# Designing an antibody Fv against a bacterial monooxygenase

The target is antibiotic biosynthesis monooxygenase from Stenotrophomonas daejeonensis: MYGLIGKLKAVPGQRDALISILLDGVSGMPGCLSYIVAQDPADADAIWITEAWDSRASHEASLSLPSVQAAIAKGRPLIAGFEQRIETSPVGGHGIGTTA

The starting Fv, numbered sequentially along each chain: VH: DVQLQESGPSLVKPSQTLSLTCSVTGDSVTSDLWSWIRKFPGNRLEYMGYVFLGRVTYYNPSLKSRISITRDTSKNQYYLDLNSVTTEDTATYYCANGQFDYWGQGTLVTVSA VL: DIVLTQSPATLSVTPGNSVSLSCRASQSVSIFFHWYQQKSHESPRLLIKAASVRASGIPSRFSGSGSGTDFTLSINSVETEDFGMYFCQQFDSDPDTFGGGTKLEIK

The two are predicted to dock like this:
């Protein structure tokens, strides 16, 4: 399994719009086991994303999906920055799905 | 603060490849989406495409067969290659970040025999 | 492609007066829409994000309104530094497209 934990900043006032774009873009991703978008309770402009994939290759392939590319194109003007990107090697967990 | 600067030739002959460099300072080229935009004579702007996380994620369909956007993390630069240019590719070329709040100064490229 | 139609093409104004610039989209773009200023020999400057949010450092005399198909940039009490070109942009649907611009000039 391949994991990612990321924190990004939205343009002020646009966090909810950016979250909506992210959630719309993540359905039907082959090899995605979990994709969680969360508000940062301490920073009104920050979003945390926690991902689990069956492989690094499945994650890389997802970036070429039409739905993901549409989400990237619409979301990119609303992203103020990328603050953290942490790769992990997930070993399991509760609620981890199978490939969608 | 983030700064972007375009560099490359000001004159290119038809059928050649137009190659431009955007130098990024104040941020890492791996930290954002990085775009190319051009402005034609007569004030028409065209979004050309972007690179994100070290891979190409979007090219404008009007340019798809001719365009390549790449990056070099060691130089903190990203690049535009536009193949098989014609006089219709004469424009001012800009690099910009994903939010469009940082732009380069623009570089005029003339395609002429 | 979504066509953005800016009107008027040229707007002449005496400094101190207020103006409104229009941008109309050929289909709804929701709030996925920016306004830019571009002065002669300069790069575009982001003015208004997401139809209504002023970008950092933009004076309060600039405001944006609208959603869907009809968008307005308003400039209260135009100053001499405000003369130049104004462009709209949509990023709701690929490819991103820009309006043809409105030239704001001294009367």
């Amino acid at each position: 399994m391949y994991g990612l934990i990321g924190k990004l900043k939205a343009v002020p006032g646009q966090r909810d719009a950016l979250i909506s774009i992210l959630l719309d873009g993540v359905s039907g991703m082959p090899g995605c086991l979990s994709y969680i978008v969360a508000q940062d309770p301490a920073d009104a402009d920050a979003i945390w994303i926690t991902e689990a994939w069956d492989s690094r290759a499945s994650h890389e392939a997802s970036l070429s999906l039409p739905s993901v590319q549409a989400a990237i194109a619409k979301g990119r003007p609303l992203i103020a920055g990328f603050e953290q990107r942490i790769e992990t090697s997930p070993v399991g967990g509760h609620g981890i799905g199978t490939t969608a | 603060d983030v700064q972007l600067q375009e560099s490359g030739p000001s004159l290119v002959k038809p059928s050649q490849t137009l190659s431009l460099t955007c130098s990024v300072t104040g941020d890492s080229v791996t930290s954002d989406l990085w775009s190319w935009i051009r402005k034609f004579p007569g004030n028409r702007l065209e979004y050309m495409g972007y690179v994100f996380l070290g891979r190409v994620t979007y090219y404008n369909p009007s340019l798809k067969s001719r365009i390549s956007i790449t990056r070099d993390t060691s130089k903190n630069q990203y690049y535009l290659d536009l193949n098989s240019v014609t006089t219709e590719d004469t424009a001012t070329y800009y690099c910009a970040n994903g939010q469009f709040d940082y732009w380069g100064q623009g570089t005029l490229v003339t395609v002429s025999a | 492609d979504i066509v953005l139609t800016q009107s008027p093409a040229t707007l002449s104004v005496t400094p101190g007066n207020s103006v409104s610039l229009s941008c109309r989209a050929s289909q709804s773009v929701s709030i996925f829409f920016h306004w830019y200023q571009q002065k002669s020999h300069e790069s575009p400057r982001l003015l208004i994000k997401a139809a209504s949010v002023r970008a950092s450092g933009i004076p309060s005399r600039f405001s944006g309104s609208g959603s869907g198909t009809d968008f307005t940039l308003s400039i209260n009490s135009v100053e001499t530094e405000d003369f130049g070109m104004y462009f709209c942009q949509q990023f709701d649907s690929d490819p991103d497209t820009f309006g043809g611009g409105t030239k704001l000039e001294i009367k």

All structures and outcomes here are computed predictions, not laboratory measurements.

## The aromatic patch around target I72 to L78

Mutant 1 combines VL F91K and VL D96S in CDR-L3, where F91 rests against target P77 and L78 and D96 forms a salt bridge with target R76. It ranks worse than the starting design, which remains the current lead, and has no reliable pose. Putting a charge beside nonpolar residues and removing an ion pair could both be costly.

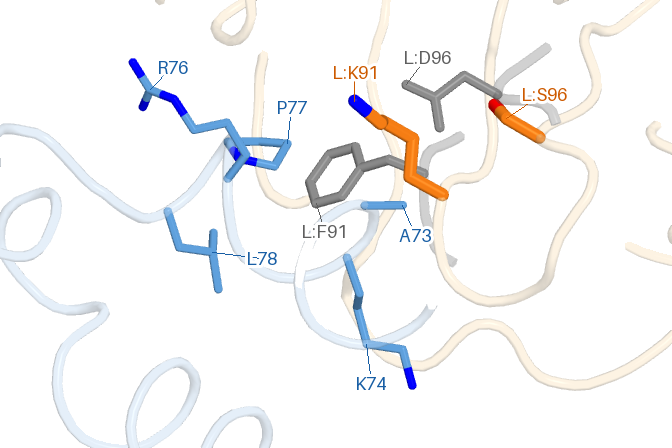
VL F91K and D96S near target R76, P77 and L78, with old side chains gray, new ones orange and target residues blue. Only one of the repeated predictions is pictured each time, with dashes for its possible hydrogen bonds; the text follows the consensus of the predictions, so the two can differ.

Mutant 2 carries VH Y50Q, VL F32H and VL D94S. In CDR-H2, Y50 contacts target I72; in CDR-L1, F32 covers target I21, K74 and L78; in CDR-L3, D94 grazes target A73. The changes are predicted to destabilize the complex. Their contacts are uncertain, but smaller, more polar replacements for the rings may cover this surface poorly.

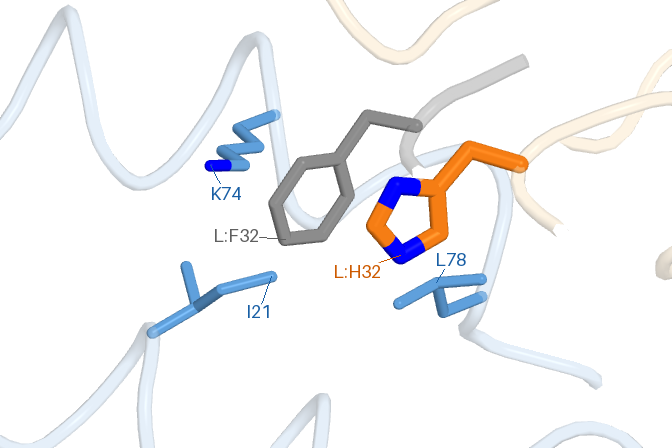
VL F32H beside target I21, K74 and L78.

Mutant 3 pairs VH G98Y with VL F32W, enlarging a CDR-H3 glycine that skims target R76 and P77 and the ring over target I21, K74 and L78. It ranks worse than the current lead. Crowding is plausible, though there is no dependable pose to show it.

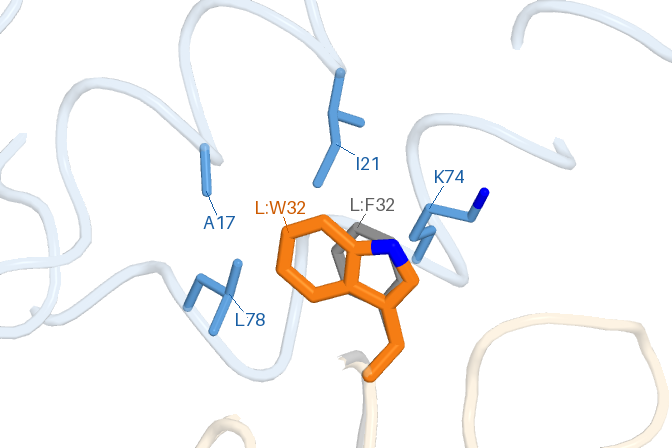
VL F32W, overlaid on the earlier design's pose, with target A17, I21, K74 and L78.

In mutant 4, VL F32Y adds a hydroxyl to that same ring, and VL A50S adds one where CDR-L2 meets target Q14. The pair ranks worse and cannot be placed with confidence. One possible cost is burying a polar group without a hydrogen-bond partner.

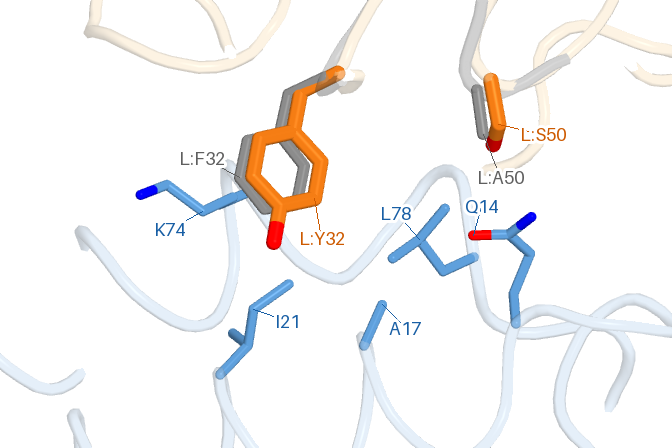
VL F32Y and A50S near target Q14, I21, K74 and L78.

## Around the target's charged residues

Mutant 5 makes VH Y58H, at a CDR-H2 position with no persistent target contact, and VH G98D, at the glycine near target R76 and P77. Together they are predicted to destabilize the complex. The geometry is unresolved, so nothing shows that the new acid reaches the arginine.

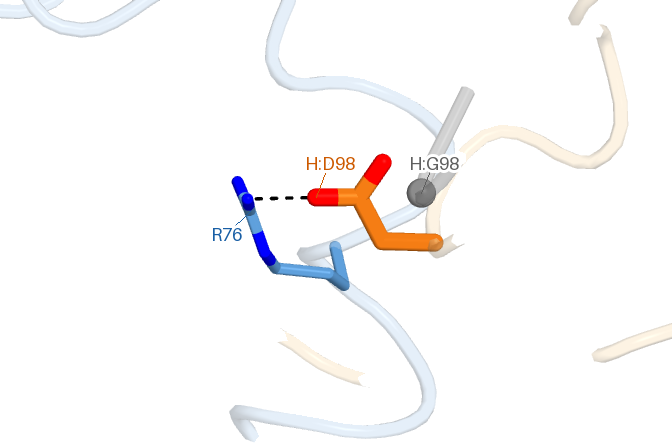
VH G98D beside target R76.

Mutant 6 joins VH S31G to VL D92E. S31, in CDR-H1, brushes target F82, while D92, in CDR-L3, forms a salt bridge with target K74. The mutant ranks worse, with no trustworthy pose. Glutamate keeps the charge but is longer, so reach may matter, although the glycine could also loosen its loop.

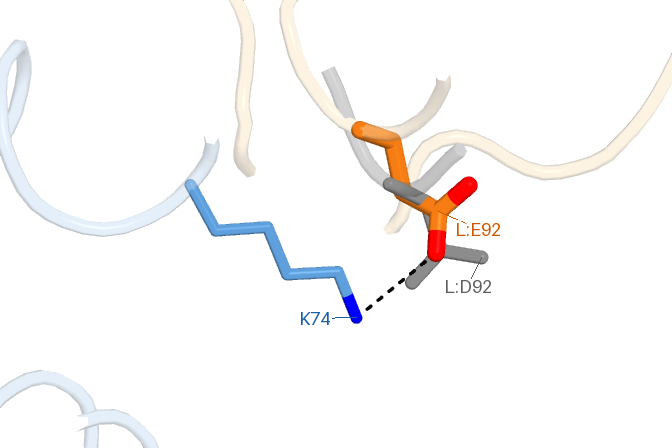
VL D92E beside target K74.

Mutant 7 combines VH R55V and VH Y58F in CDR-H2. R55 lies against target E60 and pairs with its charge, whereas Y58 has no regular partner. This combination ranks worse. Its contacts are unknown, but valine cannot form the salt bridge, which is a likely cost.

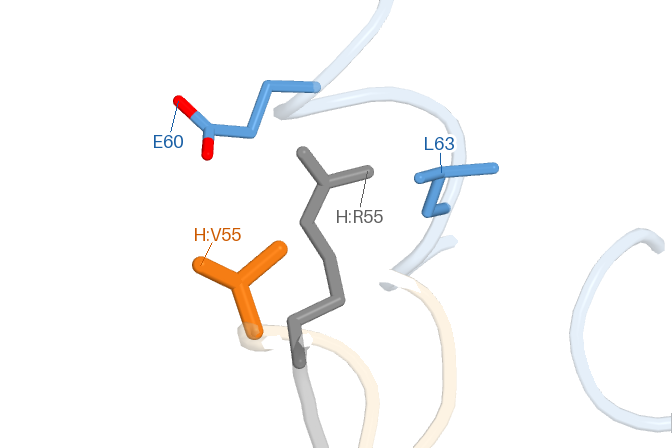
VH R55V near target E60 and L63.

Mutant 8 takes VH Y58F with VL D92R, reversing the charge that faces target K74. The prediction is a destabilized complex with no settled pose. Repulsion between arginine and lysine is a reasonable explanation, though the change is not tested alone.

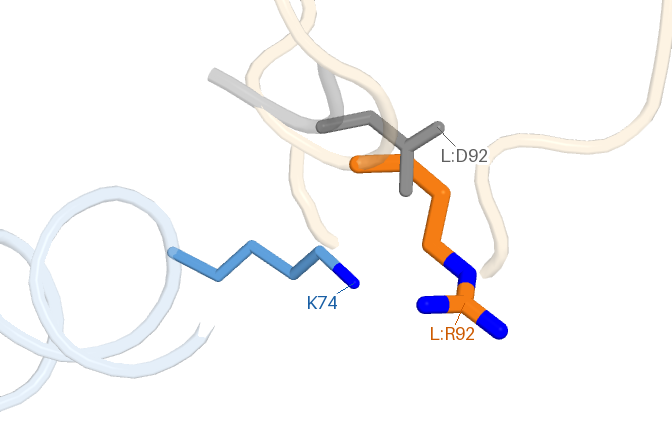
VL D92R beside target K74.

In mutant 9, VH Y50K replaces the ring on target I72, and VL D92Y replaces the acid paired with target K74. It ranks worse, and its placement is unclear. Every replacement of VL D92 appears in a poorer mutant, suggesting that a short acid suits this site.

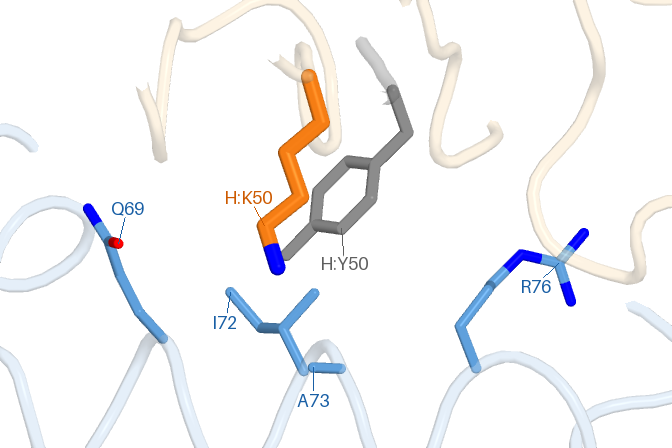
VH Y50K near target Q69, I72, A73 and R76.

## The light-chain face and its rim

Mutant 10 brings together VL F32W, at the ring over target I21, K74 and L78, and VL D96S, at the partner of target R76. These changes are predicted to destabilize the complex, and no clear pose emerges. Extra bulk, the missing charge or both could be responsible.

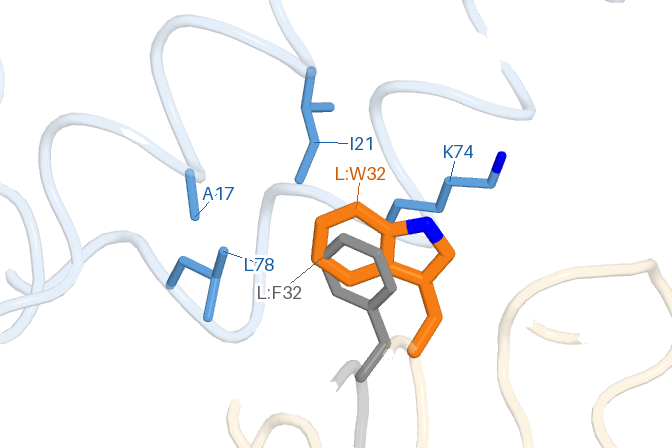
VL F32W among target A17, I21, K74 and L78.

Mutant 11 carries VH Y50E and VL V53M. Y50 sits on target I72, and V53, in CDR-L2, lightly touches target P12 and Q14. The mutant ranks worse and lacks a reliable pose. Glutamine, lysine and glutamate at VH 50 all accompany poorer results, consistent with a preference for the aromatic ring.

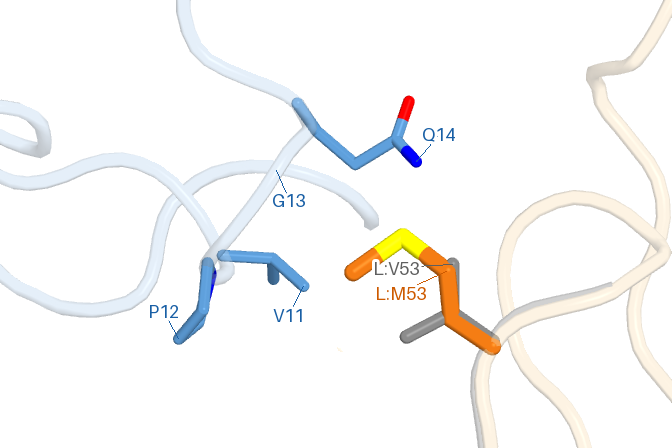
VL V53M, overlaid on the earlier design's pose, with target V11, P12 and Q14.

Mutant 12 introduces VL K49F, at a framework lysine touching target V11, and VL D94F, at the aspartate grazing target A73. It ranks far better and becomes the current lead. VL F49 keeps the V11 contact, and VL F94 now packs against A73, whose methyl group probably suits a ring better than an acid. The two changes are not separated here.

The surroundings shift too. VH Y50 gains contact with target A73 and a hydrogen bond to the backbone of target Q69. Target R76 forms a salt bridge with VH D32 while losing its hydrogen bond to VH Y47 and its packing with VH F100, and VL H34 eases off target P77.

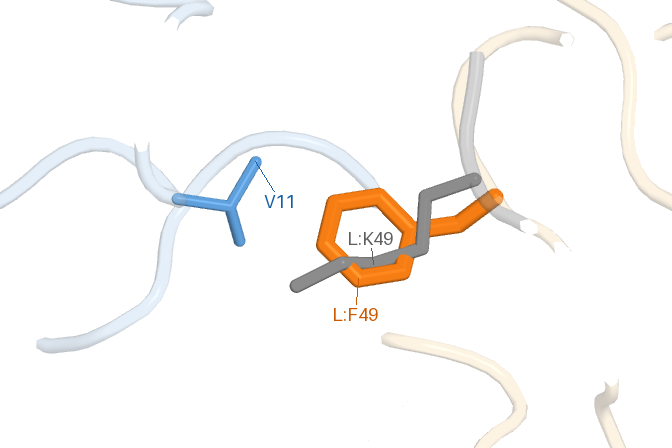
VL K49F beside target V11.

## The heavy-chain loops and their light-chain neighbors

Mutant 13 makes VH V56T, Y58F and Q99G. In the current lead, V56 contacts target L63, Y58 contacts target Q69, and Q99, in CDR-H3, contacts target I79. The mutant ranks far worse and is dropped. VH T56 and F58 keep their partners, while G99 leaves I79 and only skims target R76 and P77. Lost packing or added flexibility may matter in this background, but the contacts do not explain so large a fall.

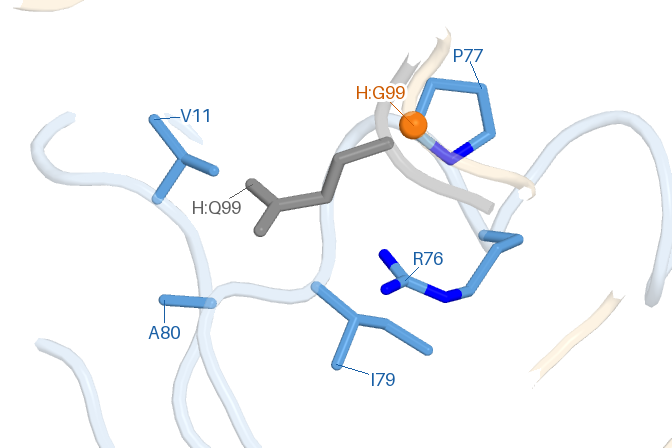
VH Q99G near target R76, P77 and I79.

Mutant 14 combines VH V56T and Y58F, again facing target L63 and Q69, with VL I31T, at a CDR-L1 residue that brushes target Q14 and A17. This set is predicted to stabilize the complex and is carried forward as the current lead.

VH T56 stays against target L63 and adds hydrogen bonds to its backbone and to target Q69. VH F58 covers target Q69 and A70, while VL T31 has no lasting contact. Threonine may help by adding a hydroxyl to a valine-like shape, but the same VH changes show no such bonds in mutant 13, so context seems to matter.

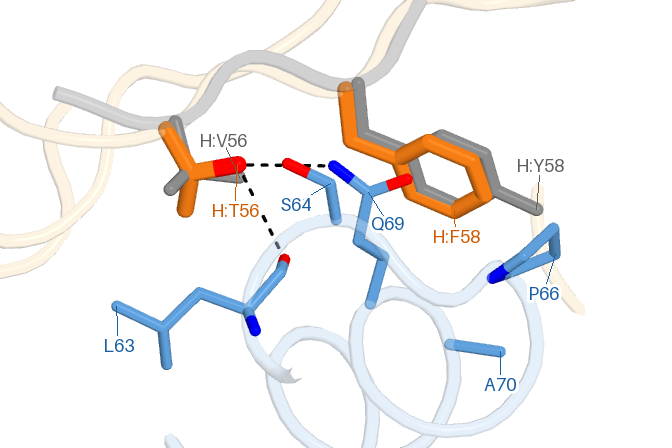
VH V56T and Y58F near target L63, S64, Q69 and A70.

Mutant 15 carries VH F58V, VH G98Q and VL H34M. F58 lies over target Q69 and A70, G98 skims target R76 and P77, and H34, in CDR-L1, just reaches P77. It ranks worse than the current lead.

VH Q98 hydrogen-bonds to the backbone of target I79, VL M34 meets target P77, VH T30 and D32 engage target F82, and VH Y47 regains its bond to target R76. However, VH V58 hardly reaches target Q69, VH D32 loses its salt bridge, VH L33 leaves target I72, and VH Y50 loses its hydrogen bond. The new contacts apparently fail to repay these losses.

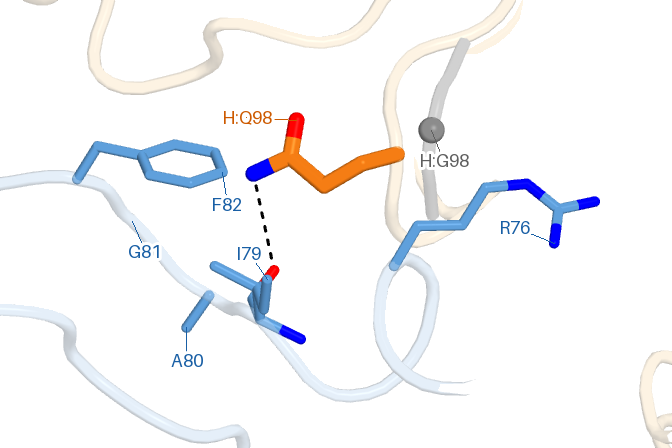
VH G98Q near target R76, I79 and F82.

Mutant 16 alters CDR-L2 with VL A50P and V53F, where A50 contacts target Q14 and V53 grazes target P12 and Q14. The changes are predicted to destabilize the complex. VL P50 reaches target L78 as well as Q14, while F53 only brushes Q14. The contacts offer no clear explanation, though proline might strain the loop.

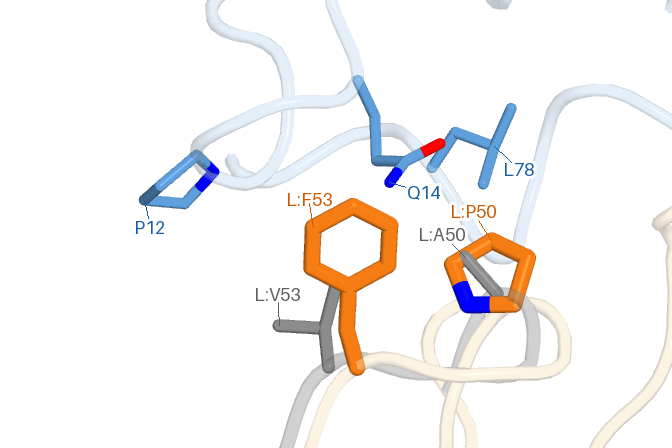
VL A50P and V53F near target P12, Q14 and L78.

Mutant 17 makes VH R55K, VH F58L and VL F94L. R55 pairs with target E60, touches target L63 and lies near the like charge of target R85. F58 covers target Q69 and A70, and F94 covers target A73. The mutant ranks far worse.

VH K55 touches E60 without a salt bridge, VH L58 keeps only Q69, and VL L94 meets A70 and A73. VH L33 leaves target I72, and VH Y50 loses its hold on target Q69 and A73. Keeping charge and hydrophobicity appears insufficient, perhaps because arginine's reach and the flat rings matter.

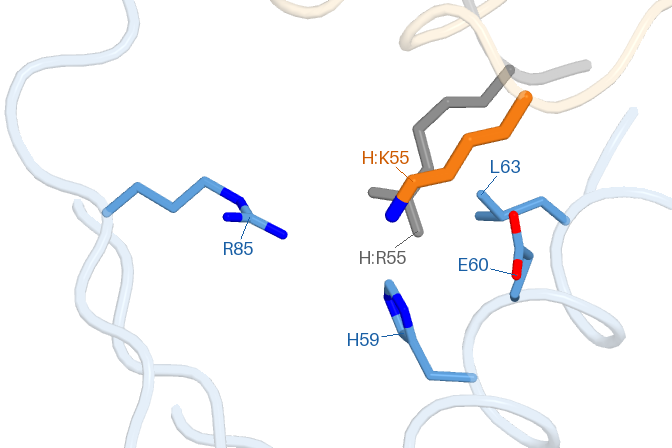
VH R55K near target E60, L63 and R85.

Mutant 18 pairs VH Q99G with VL F49K, a return to the starting lysine. In the current lead, Q99 hydrogen-bonds to the backbone of target I79, and F49 contacts target V11. The pair ranks better, and both changes are kept.

VH G99 lightly touches target R76 and P77, VL K49 and V53 both meet target V11, and VH T56 loses its bond to target Q69. These contacts do not readily explain the gain. Since Q99G also occurs in mutant 13, its effect may depend on the accompanying changes. The return of K49 suggests, without proving, that VL D94F drives the improvement in mutant 12.

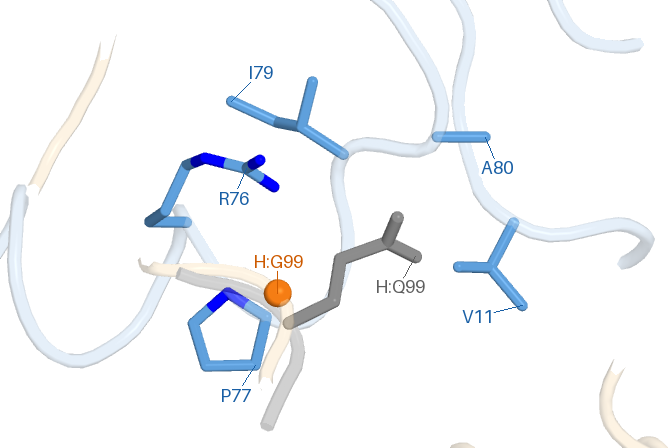
VH Q99G with target V11, R76, P77 and I79.

## The interface as a whole

Mutant 18 is the best design overall and ranks far better than the start. It carries VH V56T, Y58F and Q99G with VL I31T and D94F.

Its sequence: VH: DVQLQESGPSLVKPSQTLSLTCSVTGDSVTSDLWSWIRKFPGNRLEYMGYVFLGRTTFYNPSLKSRISITRDTSKNQYYLDLNSVTTEDTATYYCANGGFDYWGQGTLVTVSA VL: DIVLTQSPATLSVTPGNSVSLSCRASQSVSTFFHWYQQKSHESPRLLIKAASVRASGIPSRFSGSGSGTDFTLSINSVETEDFGMYFCQQFDSFPDTFGGGTKLEIK

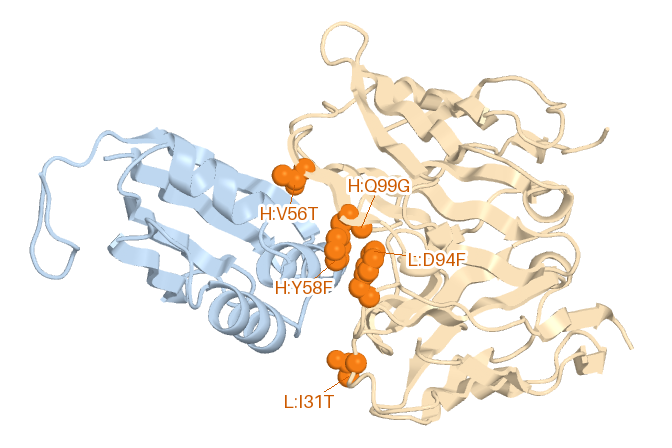
The final complex, with the target pale blue, the binder pale orange and side chains that differ from the start as orange spheres.

Because every mutant combines changes, preferences at single positions remain inferences. The predictions favor aromatic side chains over the target's helical surface. VH Y50 and F52 cover target I72, VH F58 lies on target Q69 and A70, and VL F94 joins VH Y50 on target A73. VL F32 and F91 share target K74 and L78, and VH F100 rests on target P77.

Around these rings, the predictions favor matched charges: VH R55 with target E60, VL D92 with target K74, and an acid near target R76, whose partner is VL D96 at the start and VH D32 at the end. Threonine suits VH 56 beside target L63 and S64, and small residues remain preferred at VH 98 and VL 50.

The predictions argue against replacing the central rings with polar or aliphatic side chains, enlarging VL F32, and removing or reshaping the salt-bridge partners, even when their charge is preserved.